Interviewer: This site mixes greasy leucine and valine with polar amides and positively charged lysine and arginine. How does a small helical binder cover the greasy parts without stranding the polar ones? The target is a probable chorismate pyruvate-lyase from Nitrincola, and the binder has 69 residues.

Target: MHYSDIPLNGFTRSTWLSAKRRPALSSHWRNWLCDKGSLTEALIRASHGQFSVKLLSQNLAIPTKDEASALGLNPKQRVLIREVELLGHQQPWVYARSVVPVATLKQCHQRLNRLGSRSLGTMLFTDPTIKRGDIELCHFYANGQAYPSRRSVFWIAAHPLLVTEIFLPPMQQITYHPNA

Starting binder: SPNYSADDLQRLADVADAIEWPQEIIAETQRKLAAGAPGRERLEKMLAFYQKLLRQLKEEQQEIIDANQ

Folding the sequences together gives this model.
Amino acid sequence: MHYSDIPLNGFTRSTWLSAKRRPALSSHWRNWLCDKGSLTEALIRASHGQFSVKLLSQNLAIPTKDEASALGLNPKQRVLIREVELLGHQQPWVYARSVVPVATLKQCHQRLNRLGSRSLGTMLFTDPTIKRGDIELCHFYANGQAYPSRRSVFWIAAHPLLVTEIFLPPMQQITYHPNA
Amino acid sequence: SPNYSADDLQRLADVADAIEWPQEIIAETQRKLAAGAPGRERLEKMLAFYQKLLRQLKEEQQEIIDANQ
Repeated sequence: MHYSDIPLNGFTRSTWLSAKRRPALSSHWRNWLCDKGSLTEALIRASHGQFSVKLLSQNLAIPTKDEASALGLNPKQRVLIREVELLGHQQPWVYARSVVPVATLKQCHQRLNRLGSRSLGTMLFTDPTIKRGDIELCHFYANGQAYPSRRSVFWIAAHPLLVTEIFLPPMQQITYHPNA
Repeated sequence: SPNYSADDLQRLADVADAIEWPQEIIAETQRKLAAGAPGRERLEKMLAFYQKLLRQLKEEQQEIIDANQ
């Protein structure tokens, strides 16, 4: 199933709940959703190195009302919205959506350039000055399917961005391997 | 007309600040490409990204101006 067939504005979802509230989850989903480390690193381990990223879109656009609220944004403010599929063995495993205010993007660019990092995801988990907020959990619902999902805010020099990850059906069968 | 709401004035100031730095990155990236710097494919992708970002920011700026005319 391709995420492009499921627009976020057309989804319903459960209320976001902090992972600290220890919601009822199978151990499988608790392992995947509540990992405070790099999801990319965990997916590389789980795919035995057969991991890739497919860019779906990257545009300046108005975020959803829920996203604007989570970031404290003016509802008319345009932000960089980056959508990707994270692929294991060339199969879509995770849809990821990053909502990045332009002031935050400036901070990201300055740090990426100074540190020589090649990607935002790498920078977010290697730069010790970046702070991550609590992981929040929900289920998104579309096409009769429930999609375990999470989001968190990252702060880069007090400038926030939001990352939302929707776990696609193949992930039900993919074993989580903790970082050794 | 200079009758912007306080909210639209702040939005206009924010987008004006946001426009300046991509222009600098575009100019620097173009100089590196002209000089034959290593990493041509990466530089070309970065240039395309910031050129698109700048275009979209200028569209937002104009939209704010037009909404208050």

Designer: It starts with two helices against the site. The first faces the target's Asn74–Lys76 loop and the helix running from Val102 to His109. The second reaches that helix too, along with the Gln58–Leu60 strand and Arg78. All structures and binding outcomes here are computed, not measured. Every swap is in the binder, and each trial is compared with the parent sequence, the best design so far.

Interviewer: What do Q56H and E60R do in the second helix?

Designer: Predicted binding is much weaker. In the parent, Gln56 and Glu60 hydrogen-bond to the backbone of the target's Leu60 and Arg78, respectively. The variant has no reliable placement. Putting arginine beside arginine may cause repulsion, but either swap could be responsible.

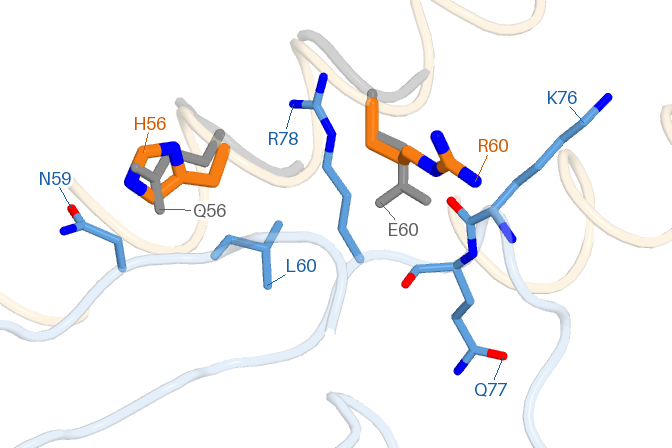
Q56H and E60R laid onto the parent's pose near the target's Asn59, Leu60 and Arg78, with old side chains gray, new ones orange and target residues blue. Throughout, dashed lines are the polar contacts of just the one model drawn; the discussion ignores those that don't recur across predictions.

Interviewer: And E60I alone?

Designer: It is a far poorer predicted binder. Isoleucine still touches the target's Arg78 but loses the hydrogen bond to its backbone, and the binder shifts. A greasy side chain alone does not seem to be enough here.

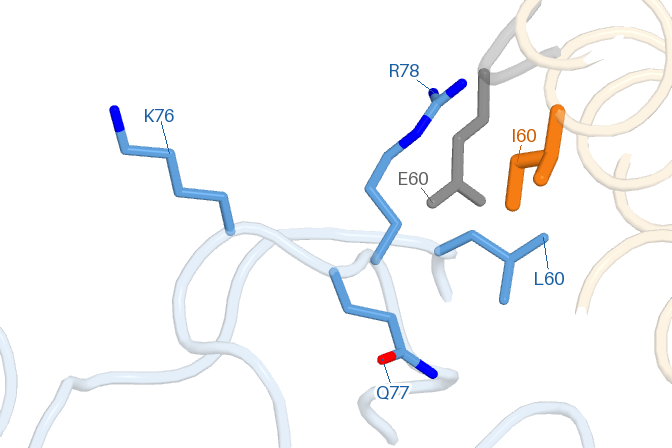
E60I beside the target's Leu60, Gln77 and Arg78.

Interviewer: What about E60Y?

Designer: Predicted binding is stronger, and this becomes the parent sequence. Tyrosine keeps the backbone hydrogen bond to the target's Arg78 and also lies against its Leu60, Gln77 and Val102. The broad ring probably helps by spanning the greasy patch and the polar loop. Elsewhere, the binder's Asp17 gains a salt bridge to the target's Lys106.

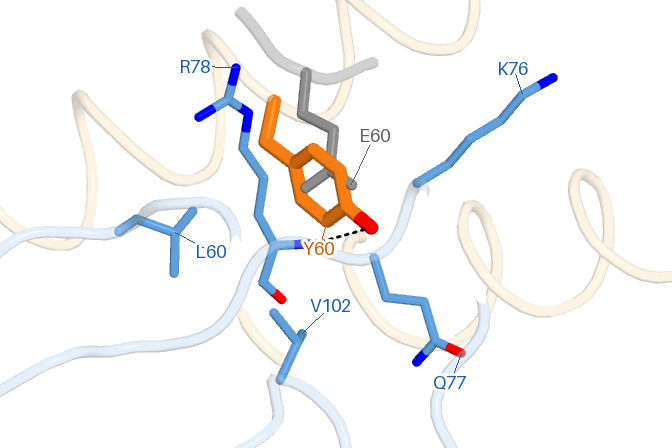
E60Y among the target's Leu60, Gln77, Arg78 and Val102.

Interviewer: How do R11Q and D14I in the first helix fare with Y50V and L57I in the second?

Designer: Predicted binding is about the same, so the parent stays. Ile14 adds contact with the target's Val102, while Gln11 loses arginine's hydrogen bond to the target's Lys76 backbone. Val50 gives up the target's His109, and Ile57 only grazes its Leu60. Gains and losses may cancel.

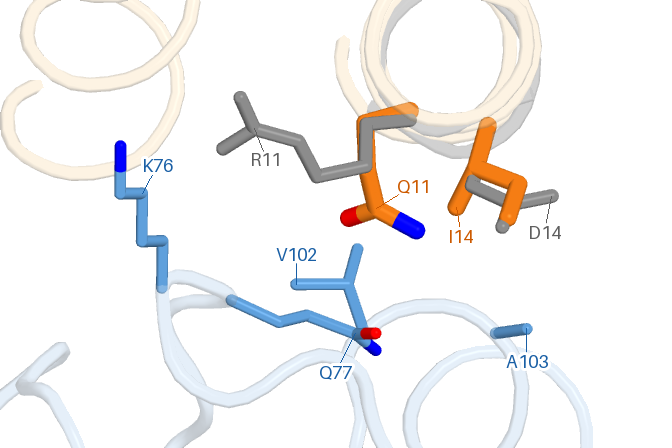
R11Q and D14I near the target's Lys76, Gln77, Val102 and Ala103.

Interviewer: Take R11Y, D14H, V15I and L57M.

Designer: That makes a poorer predicted binder. Tyr11 hydrogen-bonds to the target's Asn74 instead of its Lys76 backbone. His14 and Ile15 find no lasting partner, though Met57 keeps leucine's contacts. The binder also loses its Asp17 salt bridge and some Tyr60 packing, which may explain the decline.

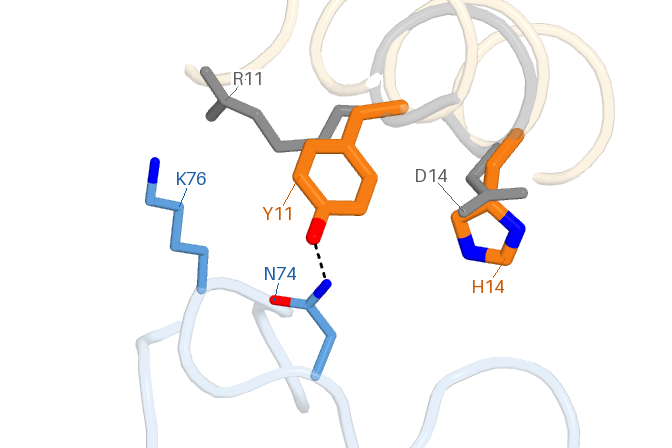
R11Y and D14H near the target's Asn74 and Lys76, with the old binder laid onto the new pose.

Interviewer: What happens with R11L, I25V, K58E and Y60F?

Designer: Predicted binding is essentially unchanged, and the parent is kept. Leu11 only brushes the target's Lys76, and the binder's Val25 and Glu58 make no lasting contact. Phe60 lacks the hydrogen bond but still meets the target's Leu60 and Arg78. The ring may matter more than the hydroxyl, although the binder shifts and its Trp21 gains contacts that could compensate.

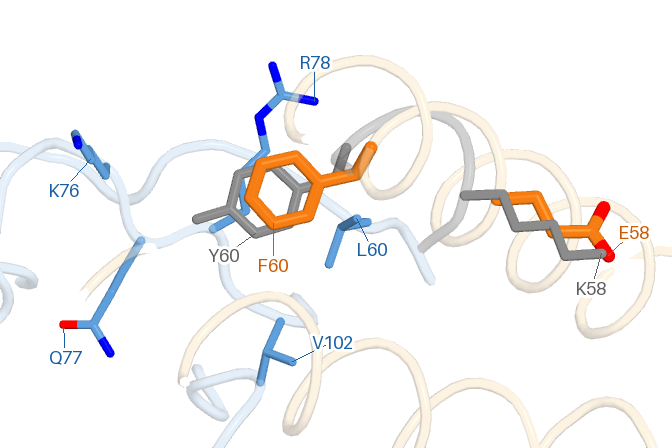
Y60F and K58E, with the target's Leu60, Arg78 and Val102.

Interviewer: And D7P, R11V, I25L and Q56S?

Designer: Predicted binding weakens. Pro7 and Val11 reduce contact with the target's loop. Leu25 reaches the target's His109, but the binder's Tyr50 loses it. Ser56 still touches the target's Leu60, yet seems too short for glutamine's hydrogen bonds to that backbone and to Asn59.

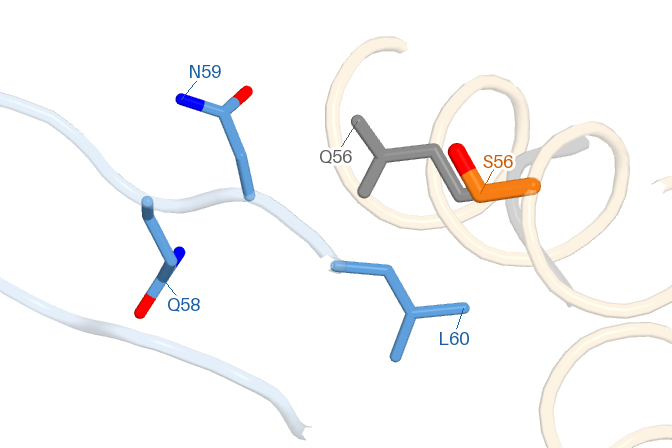
Q56S beside the target's Gln58, Asn59 and Leu60.

Interviewer: Suppose we combine R11K, D14R, D17S and Q56L.

Designer: The result is a much poorer predicted binder, with no trustworthy pose. Serine cannot make Asp17's salt bridge, and leucine cannot make Gln56's hydrogen bonds. The binder also becomes more positive opposite a site rich in lysine and arginine. Any of these could contribute.

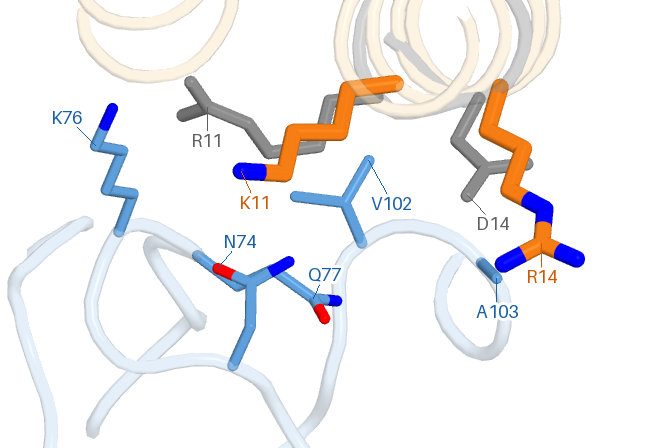
D14R and R11K laid onto the parent's pose near the target's Lys76, Gln77 and Ala103.

Interviewer: What about Q56T with Y60D?

Designer: Predicted binding is far weaker, and the binder shifts. Asp60 forms a salt bridge with the target's Arg78 but gives up the ring's contacts with its Leu60, Gln77 and Val102. Thr56 loses the hydrogen bonds to the target's strand. One charge pair apparently cannot replace all that.

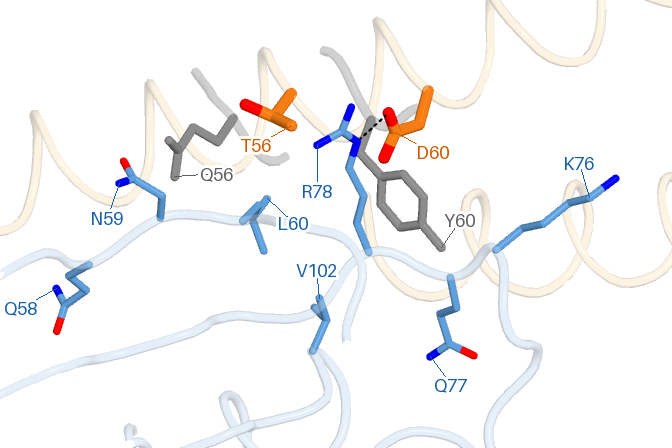
Y60D and Q56T near the target's Asn59, Leu60, Arg78 and Val102.

Interviewer: How about D17E and W21F in the first helix?

Designer: This is a better predicted binder, and both swaps carry forward. Glu17 keeps the salt bridge to the target's Lys106. Trp21 lies against the target's Leu105, Lys106 and His109, whereas Phe21 meets His109, Gln110 and Asn113. The binder's Ala18 and Leu53 gain greasy contacts, so the smaller ring may let the helices settle better, though neither swap is isolated.

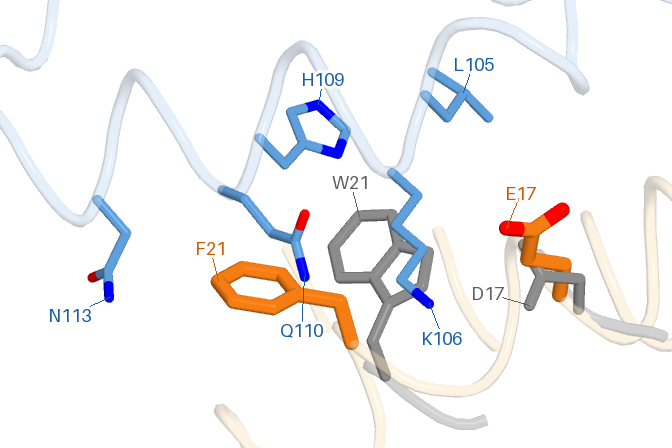
W21F and D17E along the target's helix, near Leu105, Lys106, His109 and Gln110.

Interviewer: What do R11N and E63P do?

Designer: Predicted binding becomes much weaker. Asn11 only skims the target's loop, losing the hydrogen bond to its Lys76 backbone. Pro63 removes a salt bridge to the target's Arg78, and proline could also disturb the second helix. The binder shifts and loses the Glu17 salt bridge too.

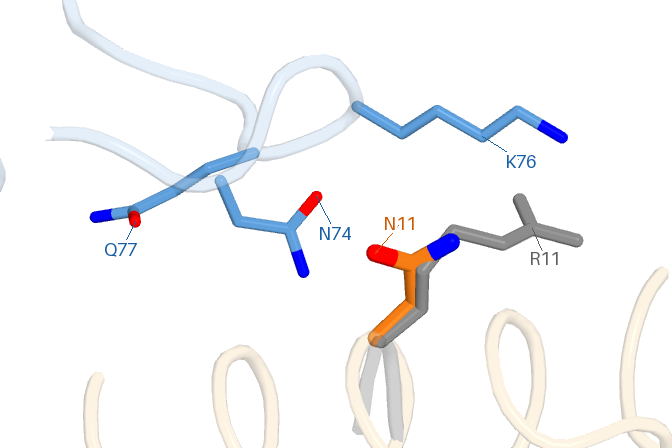
R11N near the target's Asn74, Lys76 and Gln77, with the old binder laid onto the new pose.

Interviewer: And L53T with Y60E?

Designer: They give a far poorer predicted binder that has no dependable placement. In the parent, Leu53 rests on the target's Leu80, and Tyr60 covers its Leu60 and Val102. Smaller, more polar replacements probably leave those greasy surfaces poorly covered.

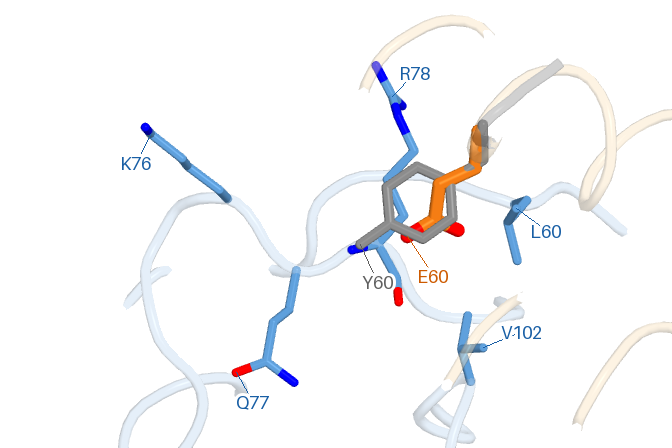
Y60E laid onto the parent's pose near the target's Leu60, Arg78 and Val102.

Interviewer: What comes of D14E and F21L?

Designer: Predicted binding is weaker. Glu14 touches the target's Ala103 just as aspartate does. Leu21 keeps the target's His109 and Gln110 but loses Asn113, and the greasy contacts of the binder's Ala18 and Leu53 disappear. Leucine may fill this space less well than a flat ring.

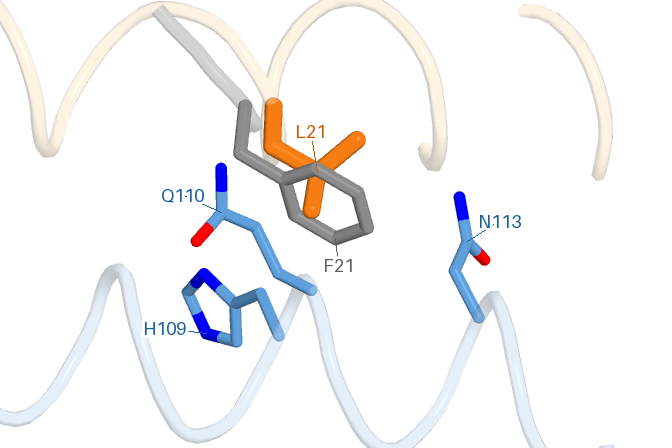
F21L beside the target's His109, Gln110 and Asn113.

Interviewer: Consider R11M, P22A, Q61R and E63D.

Designer: Together they make a better predicted binder, the new parent sequence. Met11 lies along the target's Lys76 and Gln77, losing arginine's hydrogen bond but also its positive charge beside lysine. Asp63 keeps the salt bridge to the target's Arg78 and adds close contact. Ala22 and Arg61 make no lasting contact, and the binder's Glu17 loses its salt bridge. No single swap can take the credit.

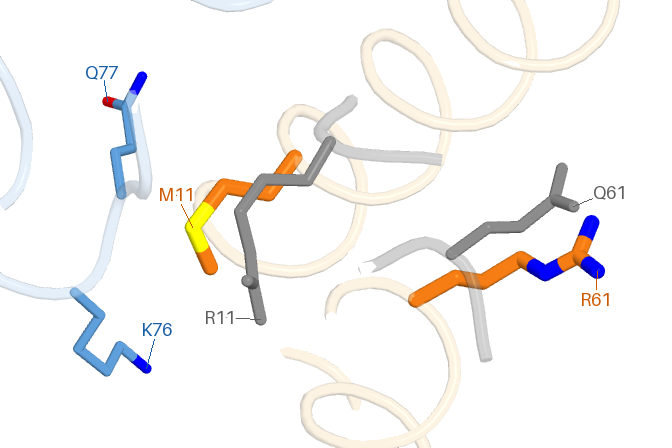
R11M and Q61R, with the target's Lys76 and Gln77.

Interviewer: What about F21W and I25H?

Designer: Predicted binding is weaker. Trp21 touches the target's Lys106 and His109, as phenylalanine does in this parent. His25 loses isoleucine's contact with that histidine, and the binder's Tyr50 loses its hydrogen bond and packing there. Those losses may be the cost, and the return of Glu17's salt bridge does not offset it.

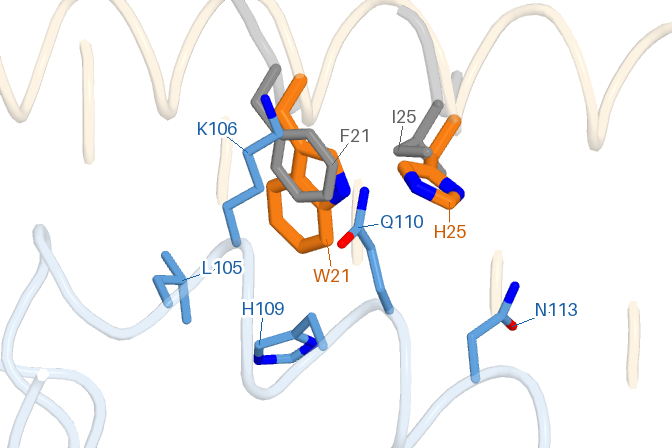
F21W and I25H near the target's Lys106, His109 and Asn113.

Interviewer: How do M11D and F49Y fare?

Designer: The variant is a poorer predicted binder. Asp11 hydrogen-bonds to the target's Asn74 but leaves its Lys76 and Gln77. In the second helix, Tyr49 keeps the target's Gln58 and loses Leu80. Both swaps add polarity and give up packing, which may be the reason.

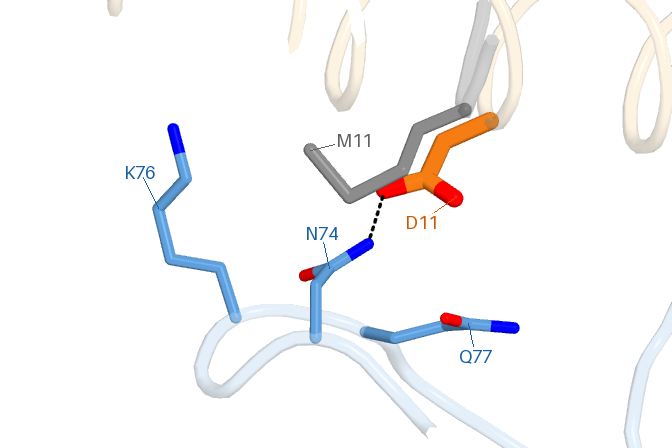
M11D near the target's Asn74, Lys76 and Gln77.

Interviewer: And K52Y with D63Y, both in the second helix?

Designer: Predicted binding weakens. Tyr52 keeps a hydrogen bond to the target's Asn59 but loses lysine's bond to the Gln58 backbone. Tyr63 hardly reaches the target's Arg78 and cannot form the salt bridge. These positions seem better served by their charged side chains.

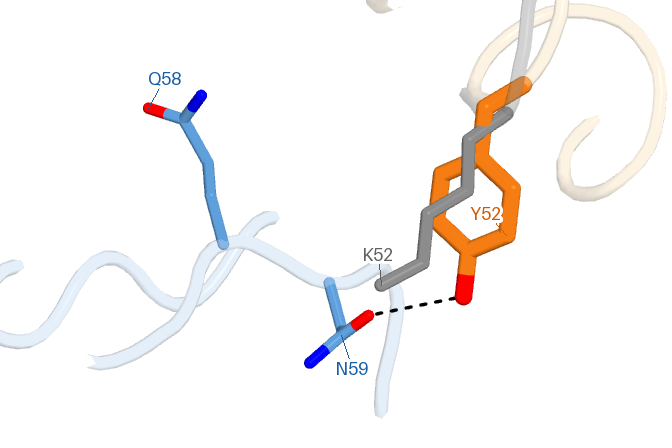
K52Y beside the target's Gln58 and Asn59.

Interviewer: Which design is best overall?

Designer: The one carrying R11M, D17E, W21F, P22A, E60Y, Q61R and E63D. It is a far better predicted binder than the start, and its interface is modelled with confidence.

Final binder: SPNYSADDLQMLADVAEAIEFAQEIIAETQRKLAAGAPGRERLEKMLAFYQKLLRQLKEYRQDIIDANQ

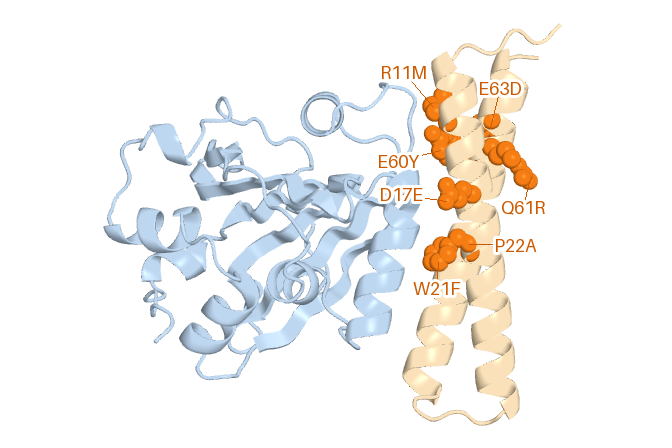
The final complex, with the target pale blue, the binder pale orange and side chains that differ from the start as orange spheres.

Interviewer: So what does this target want from a binder?

Designer: The predictions favor an aromatic ring at binder position 60, against the target's Leu60 and Arg78. Tyrosine there, which also reaches Val102, is the only gain traced to a single swap. They also favor greasy side chains at binder positions 49, 53 and 57, over the target's Leu80, Leu105, Leu60 and Val102. The binder's Phe21, Ile25 and Tyr50 gather around the target's His109.

For the polar contacts, the predictions favor the binder's Lys52 and Gln56 hydrogen-bonding to the target's strand, and an acid at binder position 63 pairing with the target's Arg78. Position 11 tolerates several side chains, with methionine lying along the target's loop in the best design.

They disfavor isoleucine or charged residues at binder position 60, replacing Gln56, and removing the acid at 63. Apart from the isoleucine, those warnings come from combined swaps, so they are less certain.